# A minibinder on the strands of a DUF4178 domain

A tryptophan marks one end of this site, lying beside another on the strands of a DUF4178 domain-containing protein from Nonomuraea. Acidic and basic side chains dot the surface nearby.

Target, possibly one domain of the protein: MAAPVIAPGHAGTDYTDPRTIQVGDRIDVQGSPARVLGAMHVSWQGTQWIEYLLRDGSRRLQWLSVEVLDGDPPHLEVLLWTDVPTQGMVPAKSMLIMEGVEFFPIERGTAAFRSEGDTGNPDRGLLDFADYRASDGRLLSFERIQGRSWTACYAQPLPPGSISIVRRAT

Starting minibinder, 74 residues: MESPERLAERIRRVYENASNSRKFRRLLDYIFREYGIRIPYDADATAEERRAVLREAAERLSRQTGYDLVSPLD

A model of the two together, with the target as the first chain:
């Protein structure tokens, strides 16, 4: 049973622990409704995280990631990902410029995943990733299920209390 | 990090396991967020290159905090 984790930056409010999200749940993300269509469970170098595929009220798709970060106490990193039009762009080994901002590489690799629900991805496989950070701390991530085109997203960190479960799937 | 002792231990652990890129990235992200220190490195860096980056980070942190974070890496 996992130890309690404190999400950063939102002291004194009730939390929905986003690790308890299940495929099929209806959730609110900062007050905006979404349906959880599927989840990807990703493993890389002894760490694991979950990416949830959300469909919002306008039927747009968006990914939400949840990772437990080391610390004392440990805490959750919850990120909402916004697609970046790449126009066939591939991750560079060195610095990238996106919309006039310099993004410096911080990590790349090939992680293992398994899927549940409707993710549009195989049940299991490998994904390639390349992550970059701007000098102001913004995160840009490229990901590709092997055999597919690269996609890129900017991260929006979500504070504690950003997520509530409105209706569980069962 | 709360205390210099805990910070020194975190740096030492990652230094001794520098083949792990995830723990390396997370430590450097923490150091940048909390102390404003960013040291460039290759995303494909070897363990030896990562240890050099961590030593440079420890040197800068030592100057900023006044606590010797370098000696435990020797």
């Amino acid at each position: 049973m996992a130890a309690p984790v404190i999400a950063p930056g939102h002291a004194g409010t009730d939390y929905t622990d986003p690790r308890t999200i299940q495929v099929g749940d209806r959730i609110d993300v900062q007050g905006s409704p979404a349906r959880v269509l599927g989840a990807m469970h990703v493993s890389w170098q002894g760490t694991q995280w979950i990416e949830y595929l959300l469909r919002d009220g306008s039927r747009r798709l968006q990914w939400l990631s949840v990772e437990v970060l080391d610390g004392d106490p440990p805490h959750l990193e919850v990120l909402l990902w916004t697609d970046v039009p790449t126009q066939g762009m591939v991750p560079a080994k060195s610095m990238l410029i996106m919309e006039g901002v310099e993004f410096f590489p911080i990590e790349r690799g090939t992680a293992a995943f398994r899927s549940e629900g409707d993710t549009g991805n195989p049940d299991r496989g490998l994904l390639d990733f390349a992550d970059y950070r701007a000098s102001d701390g913004r995160l840009l991530s490229f990901e590709r299920i092997q055999g597919r085109s690269w996609t890129a997203c900017y991260a929006q960190p979500l504070p504690p209390g950003s997520i509530s479960i409105v209706r569980r799937a069962t | 990090m709360e205390s210099p002792e805990r910070l020194a231990e975190r740096i030492r652990r990652v230094y001794e396991n520098a083949s792990n890129s995830r723990k390396f990235r997370r430590l450097l992200d923490y150091i940048f967020r909390e102390y404003g220190i960013r040291i460039p490195y290759d995303a494909d860096a070897t363990a030896e290159e990562r240890r050099a980056v961590l030593r440079e980070a420890a040197e800068r942190l030592s100057r900023q905090t006044g606590y010797d974070l370098v000696s435990p890496l020797d």

Every structure and outcome here is a model's prediction, untested by experiment. Swaps are always in the binder, and each trial modifies the incumbent, the best design so far.

## Helix 2 and the loop beyond it

Trial 1 combines Arg22Ile and Tyr41Val. Arg22, in helix 2, rests against target Trp44, Thr47 and Trp49 and forms a salt bridge with target Glu107. Tyr41, in the following loop, lies against target Ile106 and hydrogen-bonds to its backbone. Predicted binding is sharply reduced, and no reliable pose emerges. These short, nonpolar replacements probably cannot supply the lost reach and polar contacts, though either could be responsible.

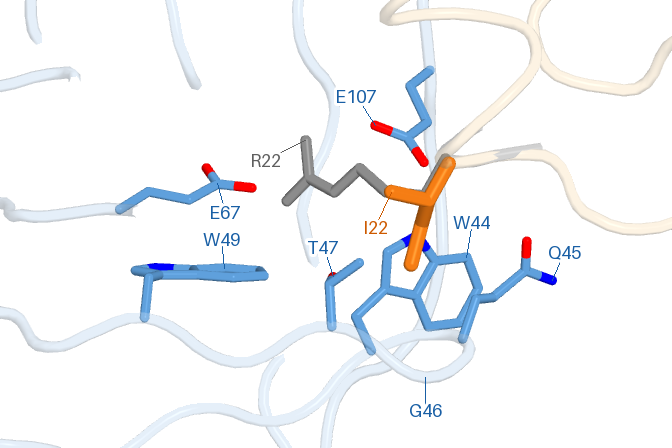
Arg22Ile, overlaid on the earlier pose near target Trp44, Trp49 and Glu107, with the old side chain gray, the new one orange and target residues blue. Throughout, dashed lines are the polar contacts of just the one model drawn; the discussion ignores those that don't recur across predictions.

Trial 2 makes Ser21Pro and Ala43Glu. Ser21 hydrogen-bonds to target Gln45 and Glu107, and the loop's Ala43 touches the same glutamate. The variant ranks far lower, with its placement uncertain. Proline lacks serine's hydroxyl and backbone NH, while Glu43 would bring negative charge toward target Glu107; both are plausible penalties.

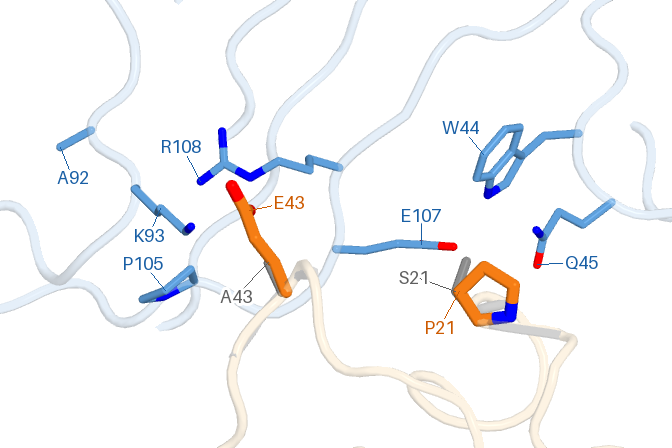
Ala43Glu and Ser21Pro, overlaid on the earlier pose near target Gln45, Glu107 and Arg108.

Trial 3 pairs Arg38Lys with Ala43Trp. The loop's Arg38 sits near the like-charged target Arg133, and Ala43 contacts only target Glu107. Predicted binding is improved, and both swaps enter the incumbent. Lys38 just grazes the target, but Trp43 spreads across target Ala92, Lys93, Pro105, Ile106, Glu107, Arg108, Ala130 and Tyr132. Binder Asp42 and Asp44 also gain salt bridges to target Lys93. The broad ring may fill space that alanine leaves empty, although this trial cannot separate the swaps.

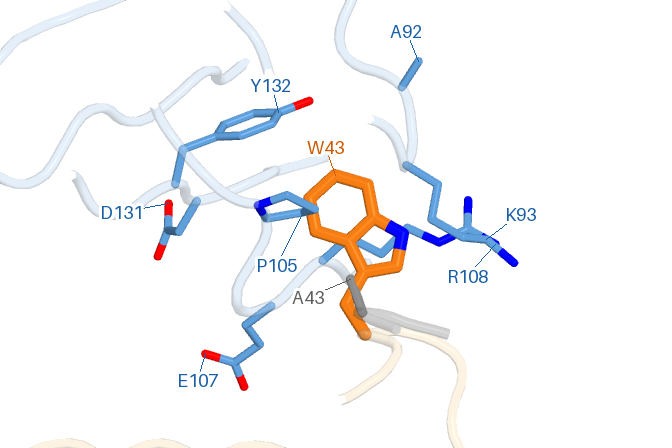
Ala43Trp among target Ala92, Lys93, Pro105, Arg108 and Tyr132.

Trial 4 tests Tyr41Gln alone, replacing the ring that lies against target Ile106 and bonds to its backbone. The design drops far below the incumbent and has no dependable pose. Glutamine can donate hydrogen bonds too, so tyrosine's length and rigid surface probably matter.

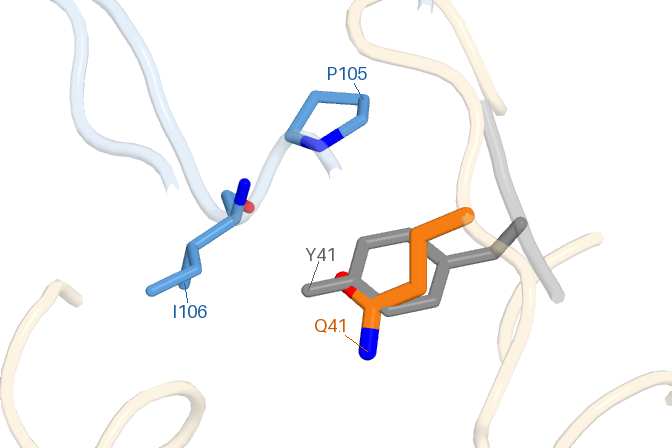
Tyr41Gln beside target Pro105 and Ile106.

Trial 5 brings Arg33Leu and Trp43Glu. Arg33, in helix 2, only brushes target His75, whereas Trp43 covers the patch around target Pro105. Predicted binding is greatly reduced, and the binder cannot be placed with confidence. Exchanging a large ring for a negative charge near target Glu107 is the likelier cause, but Leu33 may contribute.

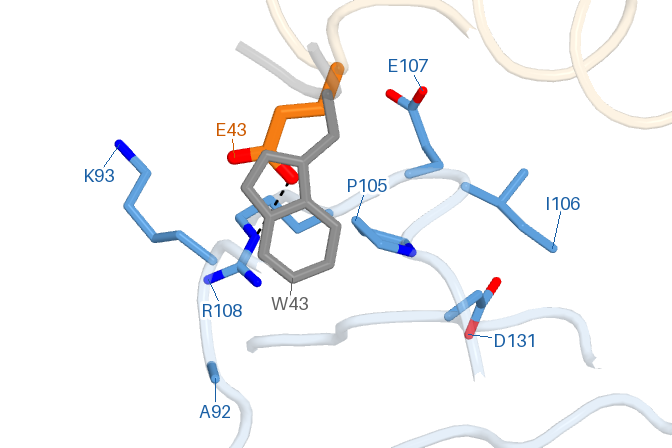
Trp43Glu near target Lys93, Pro105, Glu107 and Arg108.

## The flanks of the interface

Trial 6 makes Arg6Lys and Lys38Arg, the latter restoring the starting residue. Arg6, in helix 1, forms a salt bridge with target Asp72, and Lys38 skims target Phe104, Ala134 and Ser135. This variant ranks higher and becomes the incumbent. Lys6 keeps the salt bridge, Arg38 settles against target Phe104, and binder Phe32 now meets target Arg133 and Ser135. Closer packing along this flank may explain the gain, which cannot be assigned to one swap.

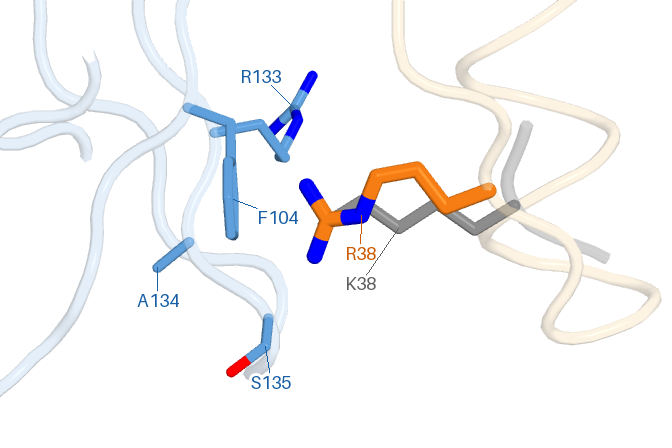
Lys38Arg near target Phe104, Arg133, Ala134 and Ser135.

## Around the target's tryptophans and charged side chains

Trial 7 tries Arg22Pro. In the incumbent, Arg22 lies against target Trp44, Thr47 and Trp49, pairs with target Glu67 and Glu107, and also bonds to the latter through its backbone. Predicted binding is strongly reduced, leaving no trustworthy pose. Proline offers no charge, long side chain or backbone NH, so it probably dismantles this network.

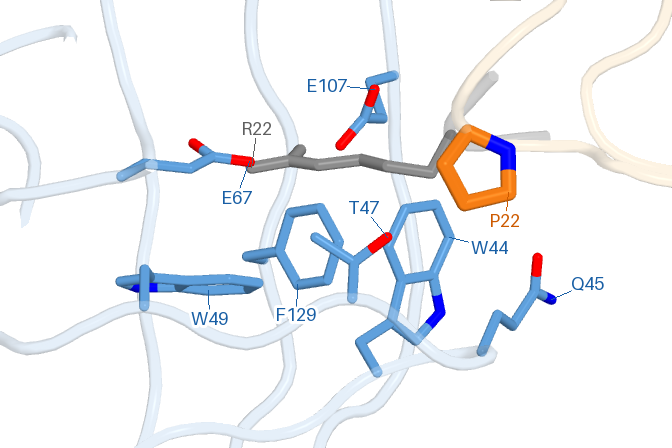
Arg22Pro facing target Trp44, Trp49, Glu67 and Glu107.

Trial 8 joins Phe32Leu to Asp42Gly. Phe32, in helix 2, leans on target Arg133 and Ser135, while Asp42 forms a salt bridge with target Lys93. The pair ranks far lower, and its pose is unresolved. Leucine lacks an aromatic face to set against arginine, and glycine removes a charge and may loosen the loop. Either could account for the loss.

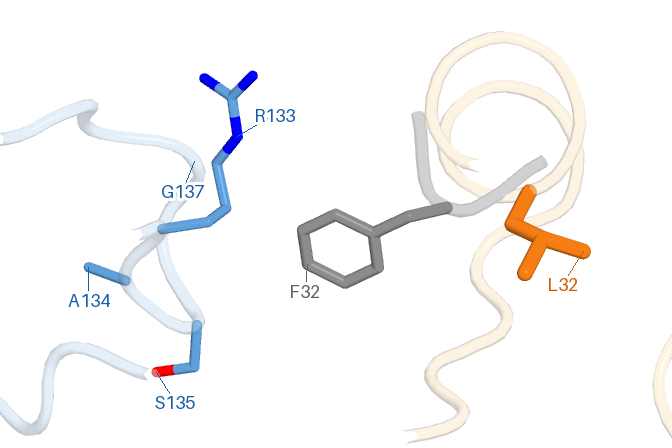
Phe32Leu, overlaid on the earlier pose beside target Arg133 and Ser135.

Trial 9 introduces Ser21Lys and Trp43Phe. Ser21 bonds to target Gln45 and Glu107, and Trp43 spans the patch from target Ala92 to Tyr132. The result is a much lower rank, without a convincing pose. Lysine may be too long for serine's close hydrogen bonds, or phenylalanine too small to cover the patch.

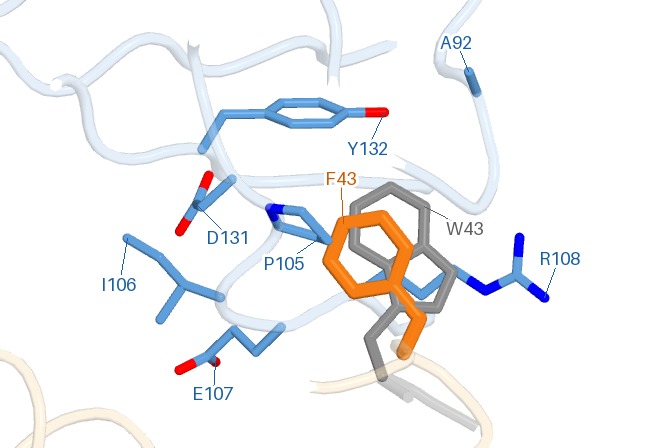
Trp43Phe near target Ala92, Pro105, Arg108 and Tyr132.

Trial 10 makes the single swap Arg26His in helix 2. Arg26 forms salt bridges with target Glu67 and Glu77 and touches target Leu69, but lies near target Arg133. Predicted binding is improved, and His26 is carried forward. It hydrogen-bonds to target Glu67 and rests against that residue and Leu69. Binder Ser21 adds a hydrogen bond to target Gln45, and binder Lys23 packs against target Asp70. A compact, mostly neutral ring may fit better and ease repulsion from target Arg133, outweighing the lost salt bridges.

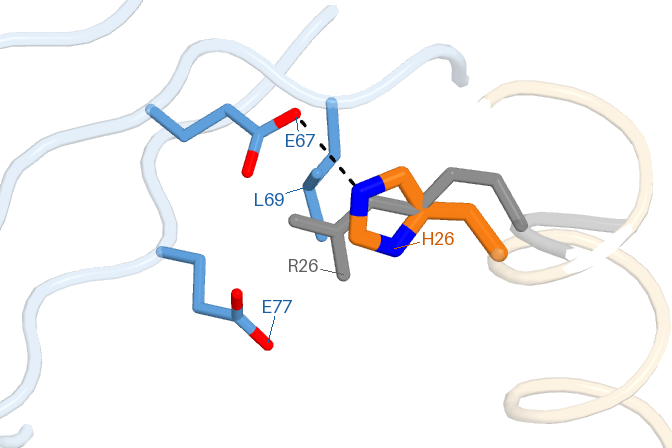
Arg26His beside target Glu67, Leu69 and Glu77.

Trial 11 tests Arg22Lys, at the residue linking target Trp44 and Trp49 with Glu67 and Glu107. The variant falls far behind the incumbent, and no credible pose is found. Positive charge alone appears insufficient. Arginine's flat guanidinium group can lie against aromatic rings while bonding in several directions, an ability that lysine, proline and isoleucine all lack.

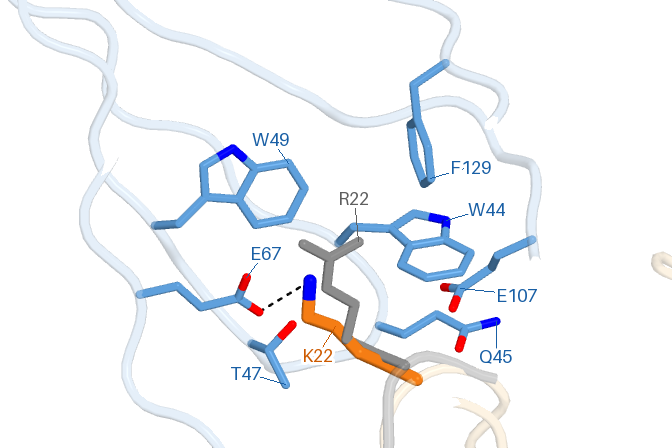
Arg22Lys facing target Trp44, Trp49, Glu67 and Glu107.

## Contacts along helix 2 and its loop

Trial 12 combines Asp29Val and Tyr41Leu. Asp29, in helix 2, forms a salt bridge with target Arg133, and Tyr41 bonds to the backbone of target Ile106. Predicted binding is heavily reduced, with the pose left in doubt. Neither new side chain can make these polar contacts. Trial 4 suggests that losing tyrosine could suffice, so the cost of Val29 remains unknown.

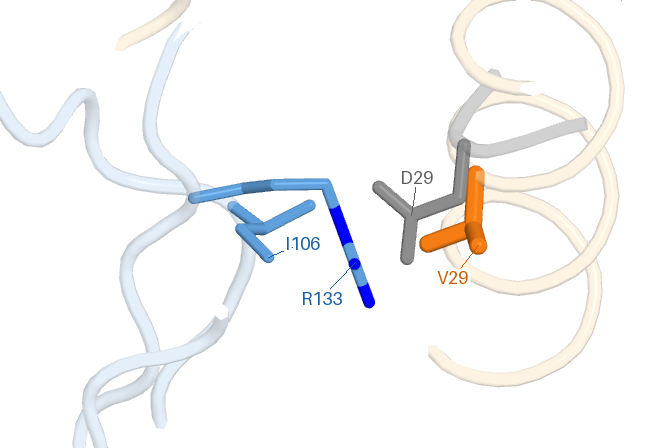
Asp29Val near target Ile106 and Arg133.

Trial 13 couples Phe32Leu with Asp44Ser. Phe32 contacts target Arg133 and Ser135, and binder Asp44 pairs with target Lys93 and Arg108. This design ranks much lower and lacks a reliable placement. Leu32 is shared with trial 8, which casts suspicion on it, but each trial also removes an aspartate partner of target Lys93.

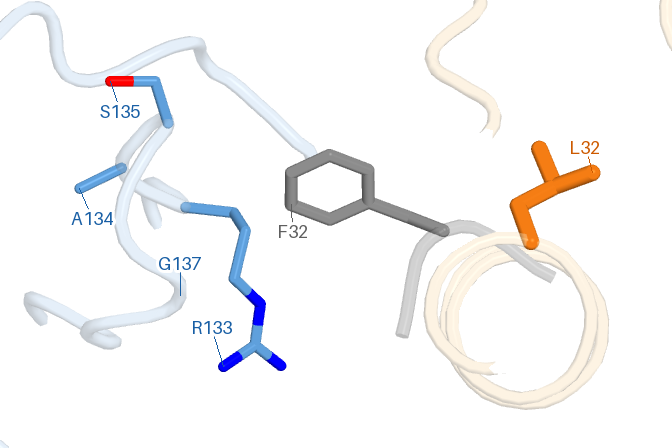
Phe32Leu, overlaid on the earlier pose near target Arg133, Ala134 and Ser135.

Trial 14 makes Ser21Trp and Lys23Leu. Ser21 hydrogen-bonds to target Gln45 and Glu107, while Lys23 forms a salt bridge with target Asp70. Predicted binding is reduced by a wide margin. Trp21 lies against target Trp44 and bonds to Glu107, but loses the bonds to Gln45. Leu23 touches target Asp70 without a salt bridge. Binder Asn20 loses its bond to target Gln45, and binder Arg22 leaves target Trp49. The bulky ring may shift the helix, though the missing charge could also matter.

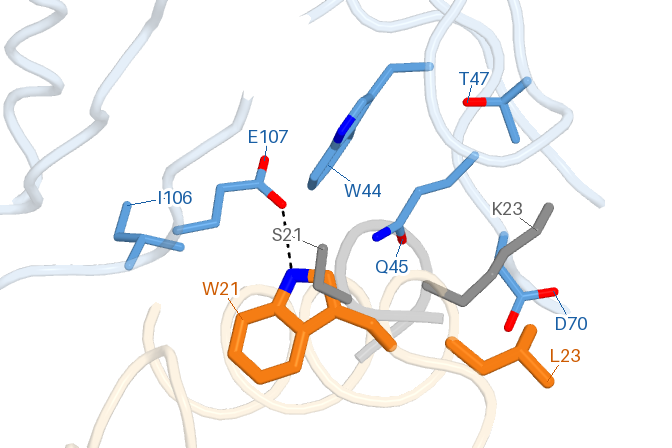
Ser21Trp and Lys23Leu near target Trp44, Gln45, Asp70 and Glu107.

Trial 15 applies Asp29Arg and Phe32Val to residues that both contact target Arg133, one through charge and one through packing. The variant ranks far lower, and its position is uncertain. Arg29 would turn attraction into repulsion, and valine probably cannot reach as far as phenylalanine.

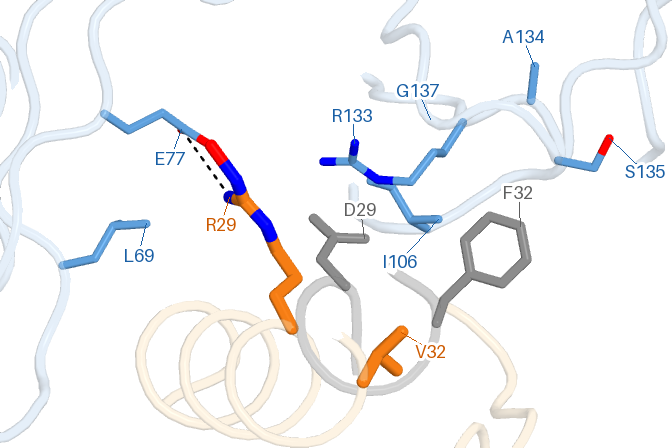
Asp29Arg and Phe32Val near target Arg133, Ala134 and Ser135.

## The whole interface

The best design comes from trial 10 and carries Arg6Lys, Arg26His and Ala43Trp. It ranks far higher than the start, with a confidently predicted interface.

Final binder: MESPEKLAERIRRVYENASNSRKFRHLLDYIFREYGIRIPYDWDATAEERRAVLREAAERLSRQTGYDLVSPLD

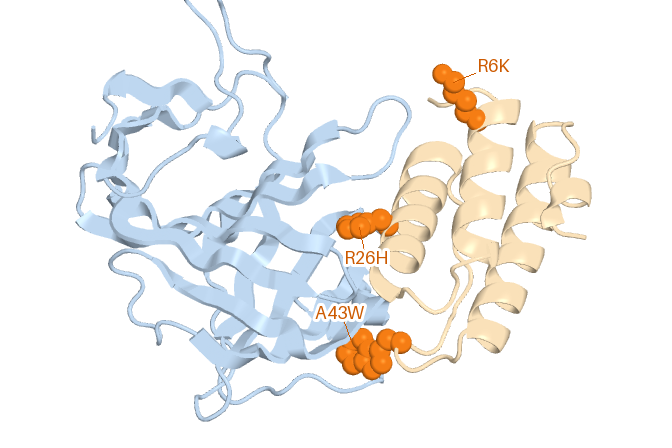
The final complex, with the target pale blue, the binder pale orange and side chains that differ from the start as orange spheres.

The predictions favor arginine at binder position 22, between the target's tryptophans and glutamates, tyrosine at 41 against target Ile106, and histidine at 26 beside target Glu67 and Leu69. Single swaps support each choice. Paired swaps point, less directly, to tryptophan at 43 over target Pro105, a small hydrogen-bonding serine at 21 and phenylalanine at 32.

Around these, the modelled interface matches charges: binder Asp29 meets target Arg133, binder Asp42 and Asp44 meet target Lys93, and binder Lys6, Lys23 and Arg25 meet target Asp72, Asp70 and Asp131 respectively. The predictions argue against shrinking the aromatic contacts, crowding position 21, adding like charges beside target Glu107 or Arg133, and treating lysine as equivalent to arginine at position 22.